# Fitting a helical minibinder to a TatD family hydrolase

The binder covers a mixed surface of helices, strands and loops on a TatD family hydrolase from Brachyspira. It is 65 residues long and has three helices. All structures and binding effects described here are computed, not measured.

Target sequence: MGLDYYHDDSNKEEQKKFFSALCNAAKNVDLPILIHSRDAFKDTFSILKEADIPKRGIFHCFSGNVEDAKNALDLGYILSFSGSCTYLKNDFLREAAKYVPKDMFTIETDSPYLTPQKMRGRANEPSFIPYTAEVLAEARGESVSDIMENALINASRVLELPIDTSKHIN

Starting binder: GDEEFRRRLRREYRSSKEVLIKILAAALIRFDRDLYYRMWKIEESSEDLEEFIRKIREAFRRRFQ

Backbone model:
């Protein structure tokens, strides 16, 4: 859910009204939310601050700069980085990834086709999955293993998935 | 009205499940292939987001307990 002001035909007032209604629904069912925001961060932060959703959530496919990252983190939301952070033109995303604390990010795949059938022949492909993690690791000066472990821990915490992080350190 | 809001809300729930899978898949594929495959089985059998989340939480509990 969220706001997308990228296109000329965007209907900002209707989007804001619907997003506010969805935030209220999320509070009623006591769930974290998955936020989409593109070119709309100021209004997104205003609505999230007003809604004050107890479980917060995740900015999925985060597309903002360092200042946007700072504002989202100050509201208690974590950021999910997608494959767009690997594009040469998107230095601002890599700078945002460098800024974010190790307990406030996760990663996501761009592919909707991570089904078991899709994985059968691709599990051994060297380019599969870790590109975003590799870029984050380089930007942050961390290992790919640490990036992926922290991404799992952080997403599991926000989504309230029971996990024993000591078992993954080994 | 209420019916249109509920239709849009159901669409948002389906979209949210897909995003959740993208996040968990990226995190799990290199660390826990068994749980990764189980996530897809749970997705196939779950009718809505709340059922999906409940079953995923149970699967994590069994794996990491």
């Amino acid at each position: 859910m969220g706001l997308d002001y990228y296109h000329d035909d965007s209907n900002k007032e209707e989007q804001k009204k619907f997003f506010s209604a969805l935030c209220n629904a999320a509070k009623n069912v006591d769930l974290p939310i998955l936020i989409h925001s593109r070119d709309a961060f100021k209004d997104t932060f205003s609505i999230l601050k007003e809604a004050d959703i107890p479980k917060r959530g995740i900015f999925h496919c985060f597309s903002g700069n360092v200042e946007d990252a700072k504002n989202a983190l100050d509201l208690g939301y974590i950021l999910s980085f997608s494959g767009s952070c690997t594009y040469l033109k998107n230095d601002f995303l890599r700078e945002a990834a460098k800024y974010v604390p190790k307990d406030m990010f996760t990663i996501e795949t761009d592919s909707p086709y991570l089904t078991p059938q899709k994985m059968r022949g691709r599990a051994n492909e060297p380019s599969f999955i870790p590109y975003t993690a590799e870029v984050l690791a380089e930007a942050r000066g961390e290992s790919v293993s640490d990036i992926m472990e922290n991404a799992l821990i952080n997403a599991s915490r926000v989504l309230e998935l029971p996990i024993d992080t000591s078992k993954h350190i080994n | 009205g209420d019916e249109e809001f509920r239709r849009r809300l159901r669409r948002e729930y389906r979209s949210s499940k897909e995003v959740l899978i993208k996040i968990l898949a990226a995190a799990l594929i290199r660390f826990d292939r068994d749980l990764y495959y189980r996530m897809w089985k749970i997705e196939e059998s779950s009718e809505d987001l709340e059922e999906f989340i409940r079953k995923i939480r149970e699967a994590f509990r069994r794996r990491f307990q």

Each candidate modifies the baseline, the best design so far. Changes always refer to the binder and carry forward only when a candidate becomes the new baseline.

## 1. L20Q and A26K

Q: How do two polar changes in helix 1, L20Q and A26K, fare?

A: Predicted binding is sharply reduced. In the baseline, binder L20 touches target L159, and binder A26 meets target I107 and E108. The candidate has no reliable pose. Burying polar groups may be costly, but neither change is tested alone.

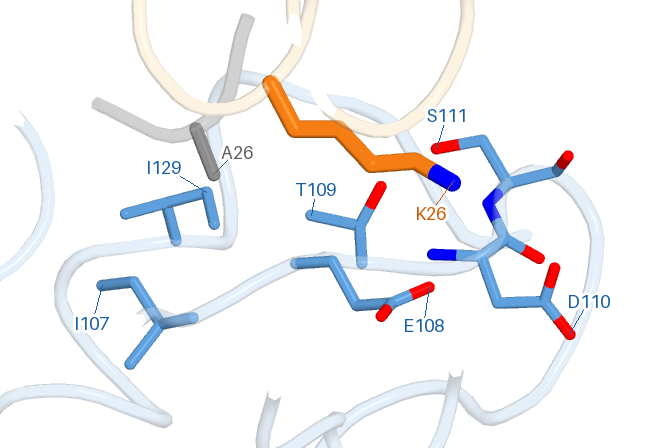
A26K, with the old side chain gray, the new one orange and target residues, including I107 and E108, blue. Each close-up shows one of several predicted models, with close polar atoms joined by dashes; the text counts only contacts that most of the models share.

## 2. E50A

Q: What does E50A do in helix 3?

A: It scores below the baseline. Binder E50 only grazes target V29, and the alanine version cannot be placed confidently, so the contacts leave this loss unexplained.

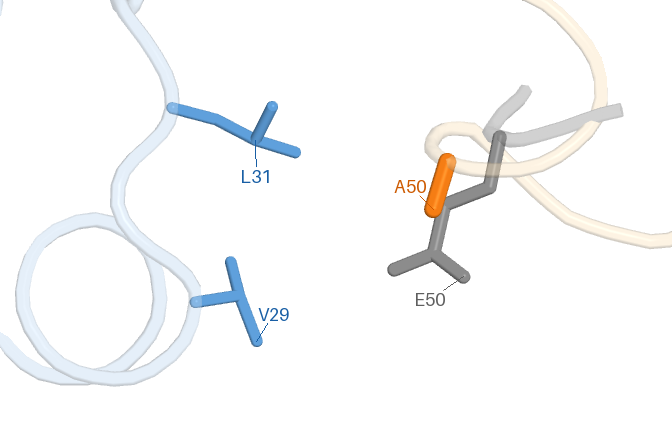
E50A near target V29 and L31.

## 3. I23V and Y36F

Q: What happens with I23V in helix 1 and Y36F in helix 2?

A: The pair is predicted to diminish binding. Binder I23 rests on target I58 and E108, while binder Y36 touches target M119 and hydrogen-bonds to the target L114 backbone. Losing either isoleucine's reach or tyrosine's hydroxyl could matter, though the new pose is uncertain.

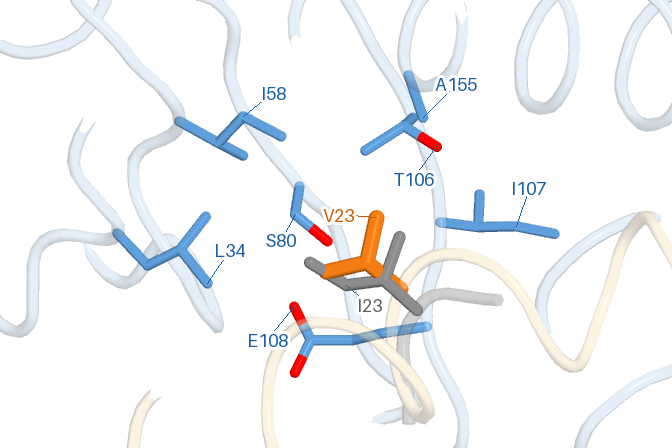
I23V among target residues including I58, T106 and E108.

## 4. I29E

Q: How does adding a charge to helix 1 with I29E play out?

A: Predicted binding is essentially unchanged, and the baseline stays. Binder I29 contacts target M119 and I129, whereas glutamate meets target F128. Elsewhere, binder I23 gains target T106 and binder W40 loses its hydrogen bond to target L114, so the effects may cancel.

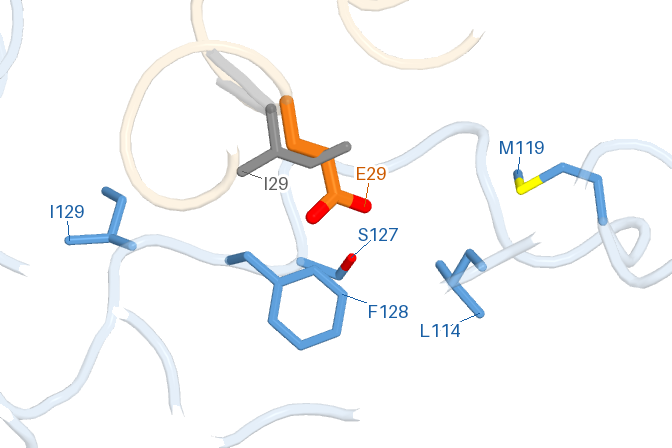
I29E beside target M119, F128 and I129.

## 5. L28H

Q: What about L28H, also in helix 1?

A: It is predicted to be damaging. Binder L28 lies against target L152, a hydrophobic partner that may suit the more polar histidine poorly. No dependable pose emerges to check this.

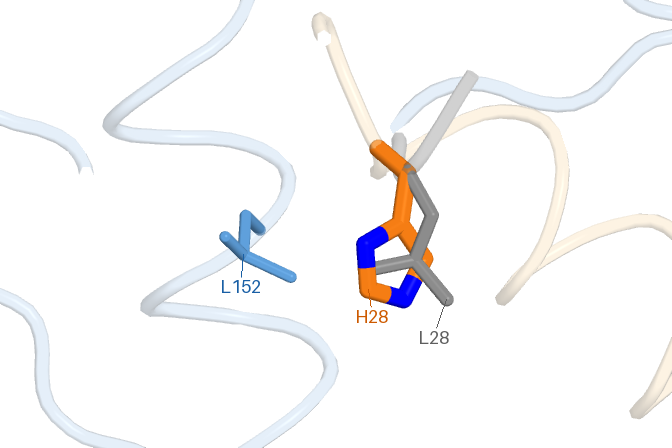
L28H next to target L152.

## 6. R30Q and F64H

Q: How do R30Q in helix 1 and F64H in helix 3 perform together?

A: They score below the baseline. Binder R30 leans on target M148, and binder F64 on target I163. Both replacements may offer less nonpolar contact, but the candidate's placement is unclear and their effects cannot be separated.

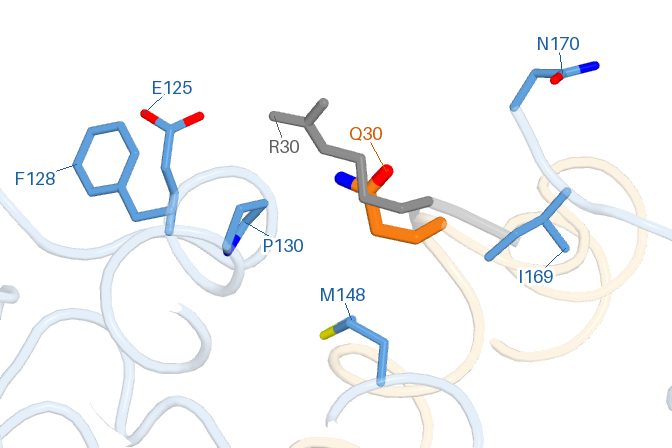
R30Q with target F128, P130 and M148.

## 7. L28F and R61I

Q: What follows from L28F in helix 1 plus R61I in helix 3?

A: Predicted binding is reduced. Phenylalanine keeps leucine's contact with target L152 and adds target H168, while isoleucine settles against target P162, which arginine only brushed. However, binder Y37, I56 and F60 lose target P116, L161 and P162, respectively. The local gains may come at the expense of the wider fit.

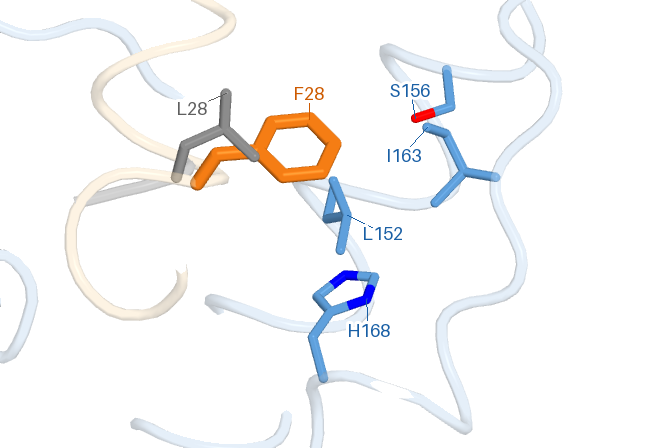
L28F near target L152, I163 and H168.

## 8. R33I

Q: Where does R33I, in helix 2, land?

A: It scores below the baseline. Binder R33 hydrogen-bonds to the backbone of target A123. An isoleucine side chain cannot donate that bond, a plausible cause, although its own pose is unresolved.

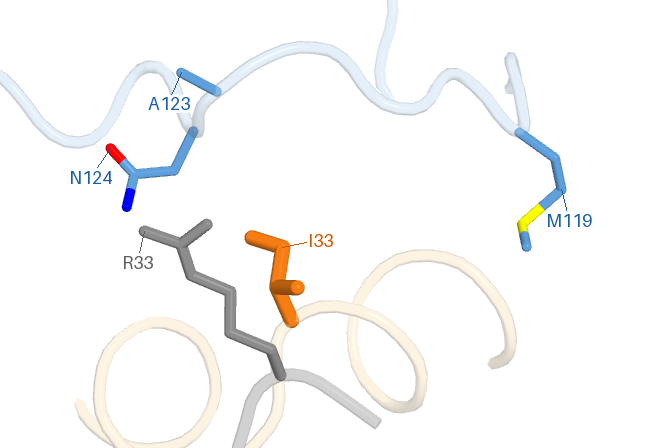
R33I with target M119, A123 and N124.

## 9. L24V

Q: What is the effect of L24V in helix 1?

A: It is predicted to diminish binding. Binder L24 reaches target L161, and the shorter valine may fall short. The modelled complex is too uncertain to confirm that.

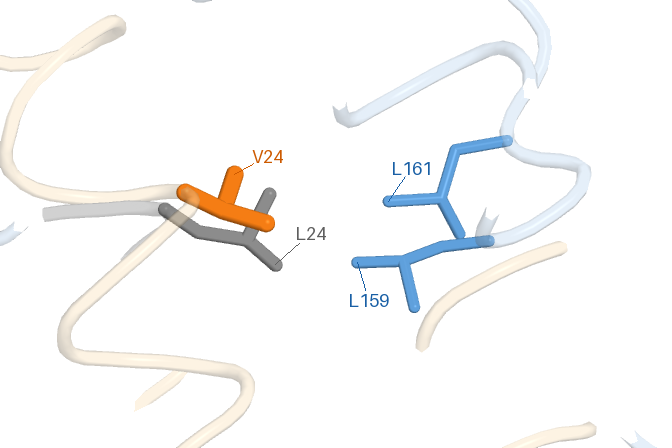
L24V beside target L159 and L161.

## 10. Y13F and A27V

Q: How does helix 1 take Y13F and A27V?

A: Predicted binding is greatly improved, making this the new baseline. Binder Y13 has no steady contact, but phenylalanine meets target V29. Binder V27 keeps alanine's contact with target L152 and adds target A151. Binder L9 also gains target L22 and A25, while binder L24, L28 and R30 lose contacts. Better hydrophobic packing is a likely reason, though neither change can take sole credit.

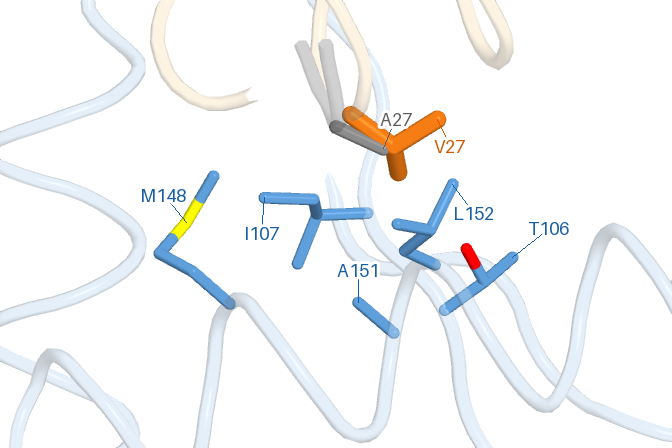
A27V among target residues including A151 and L152.

## 11. E18F and K22Y

Q: What do two aromatic changes in helix 1, E18F and K22Y, bring?

A: They are predicted to be damaging. Binder Y22 preserves lysine's backbone hydrogen bond with target T109 and contact with target P112, and adds packing against that threonine. Binder E18 skims target Y113, whereas phenylalanine finds no steady partner. These contacts do not explain the drop.

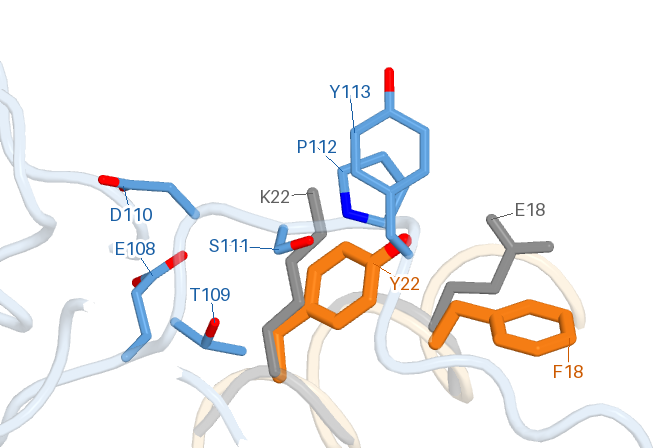
K22Y and E18F with target T109, P112 and Y113.

## 12. E18Q

Q: How does E18Q fare alone?

A: It scores far below the baseline. Glutamate's faint touch on target Y113 disappears, and binder L9 and E50 lose target A25 and V29, although other contacts form. Both candidates that neutralize binder position 18 fall behind, hinting that its charge matters, but no direct contact shows why.

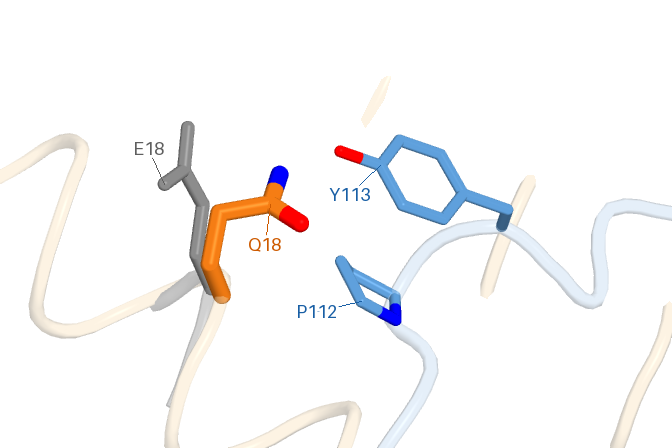
E18Q near target P112 and Y113.

## 13. F5Y and L24A

Q: What comes of pairing F5Y with L24A in helix 1?

A: Predicted binding is strongly reduced. Binder F5 sits against target F18 and A21, while binder L24 now only grazes target L159 and L161. An added hydroxyl or a cavity left by alanine could be responsible, and no trustworthy pose distinguishes them.

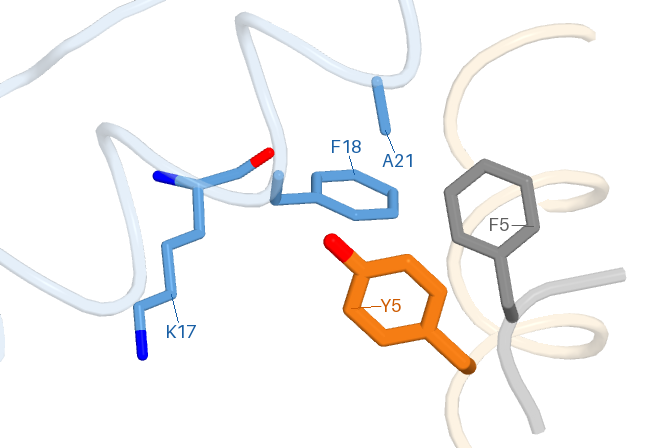
F5Y with target K17, F18 and A21.

## 14. A26L

Q: What happens when A26L adds bulk to helix 1?

A: It is predicted to be tolerated, scoring about level, and is not kept. Leucine retains alanine's contacts with target I107 and E108 and trades target I129 for T109, L114 and P130. There appears to be room here, so candidate 1 more likely suffers from lysine's charge or L20Q than from bulk alone.

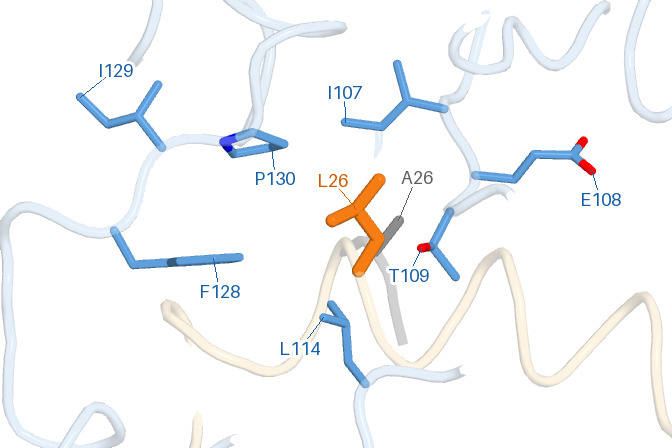
A26L amid target I107, E108, T109, L114 and P130.

## 15. L20V

Q: What does L20V do in the middle of helix 1?

A: It is predicted to boost binding and joins the baseline. Valine keeps leucine's contact with target L159 and adds target L34. Binder L24 now presses against target L159 and L161, and binder L49 against target L31. A smaller, still nonpolar side chain may let its neighbors settle closer.

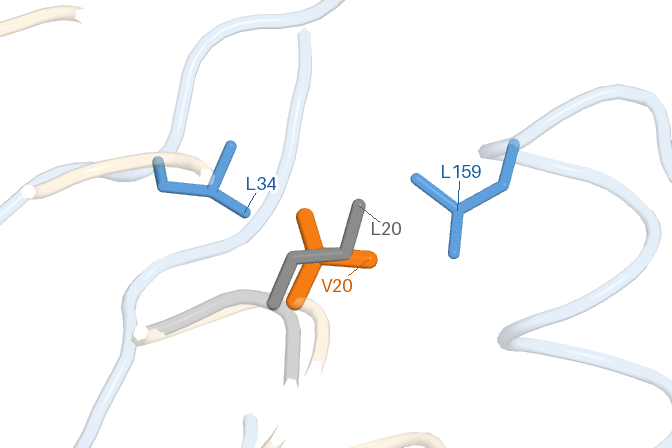
L20V with target L34 and L159.

## 16. F13M

Q: How does F13M, in helix 1, compare?

A: It is predicted to be advantageous and is carried forward. Binder F13 contacts target V29, whereas methionine merely brushes target L31. Meanwhile, binder F5 gains target L22 and A25, and binder E12 hydrogen-bonds to the target M1 backbone, though binder R8 loses its salt bridge to target E14. Flexible methionine may help this end of the helix seat itself.

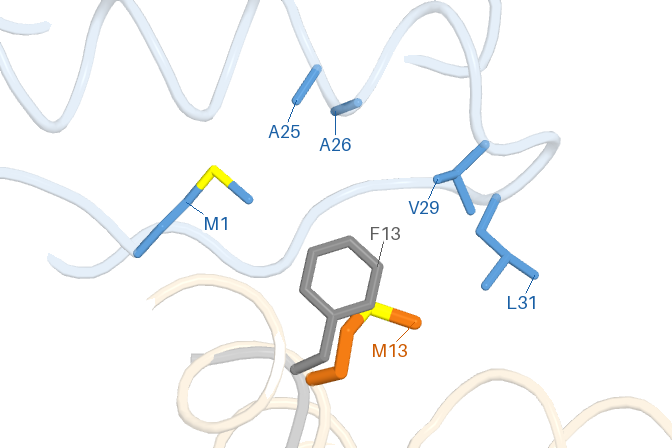
F13M near target M1, A25, V29 and L31.

## 17. F31K and R57W

Q: What about F31K in helix 1 with R57W in helix 3?

A: The pair is predicted to be severely damaging. Binder F31 nestles against target L152, T165 and H168. Binder R57, despite lying near the positive target K55, forms a salt bridge with target E160 and hydrogen bonds to the target backbone at L159 and E160. Either change could disrupt these interactions, but the candidate cannot be reliably positioned.

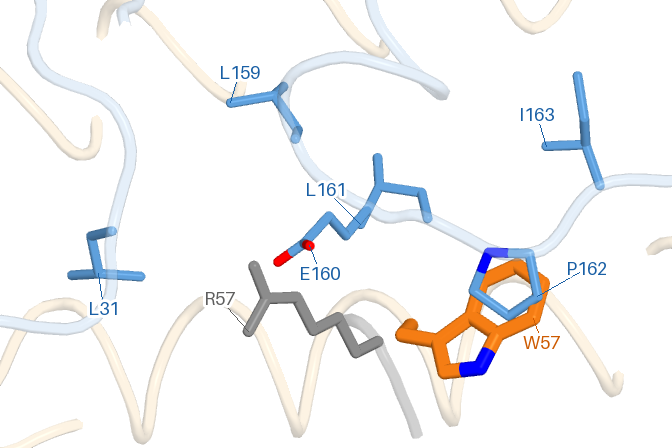
R57W laid onto the baseline's pose, with target L159, E160 and L161.

## 18. M13V

Q: How does M13V fare in helix 1?

A: Predicted binding is greatly reduced. Methionine's light contact with target L31 vanishes, and binder F5, I23 and Y37 lose target A25, T106 and P116, respectively. Valine is shorter and less helix-friendly than the other residues tried here, which may unsettle the helix.

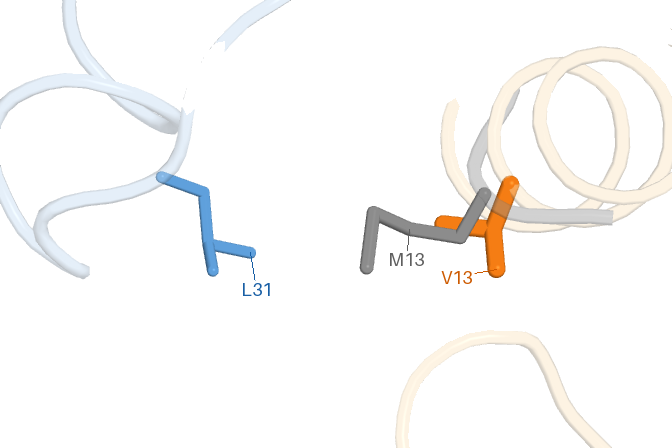
M13V beside target L31.

## What this target wants

The best design carries Y13M, L20V and A27V. It scores far above the start, with a confidently predicted interface.

Final binder: GDEEFRRRLRREMRSSKEVVIKILAAVLIRFDRDLYYRMWKIEESSEDLEEFIRKIREAFRRRFQ

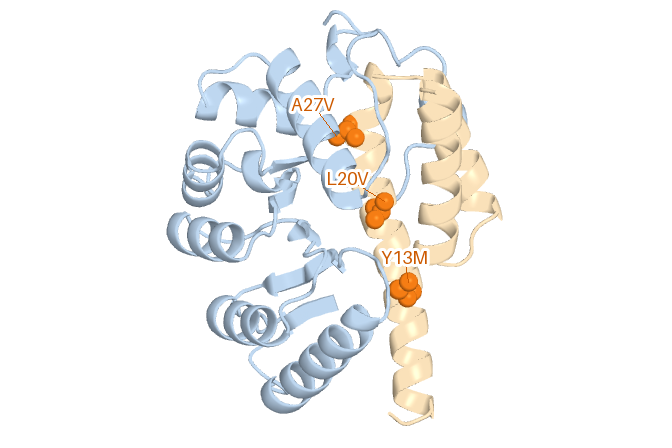
The final complex, with the target pale blue, the binder pale orange and the side chains changed by Y13M, L20V and A27V as orange spheres.

The predictions favor a largely hydrophobic face on helix 1. Binder F5 covers target F18 and L22, binder V20 meets target L34 and L159, and binder V27 meets target A151 and L152, although A27V is only tested alongside Y13F. Binder I23, L24 and F31 extend this face. At binder position 13, methionine is favored over phenylalanine and valine.

Polar contacts flank this packing. The binder's backbone at position 22 bonds to target T109, binder Y36 and W40 bond to the target L114 backbone, and binder R57 pairs with target E160. The predictions also favor keeping binder E18, R33 and E50.

They disfavor polar replacements at binder position 28 and, in paired changes, at 20, 26 and 31, as well as shortening binder L24. Extra bulk is no dependable gain either: the favored side chains appear to be those that let the whole interface fit.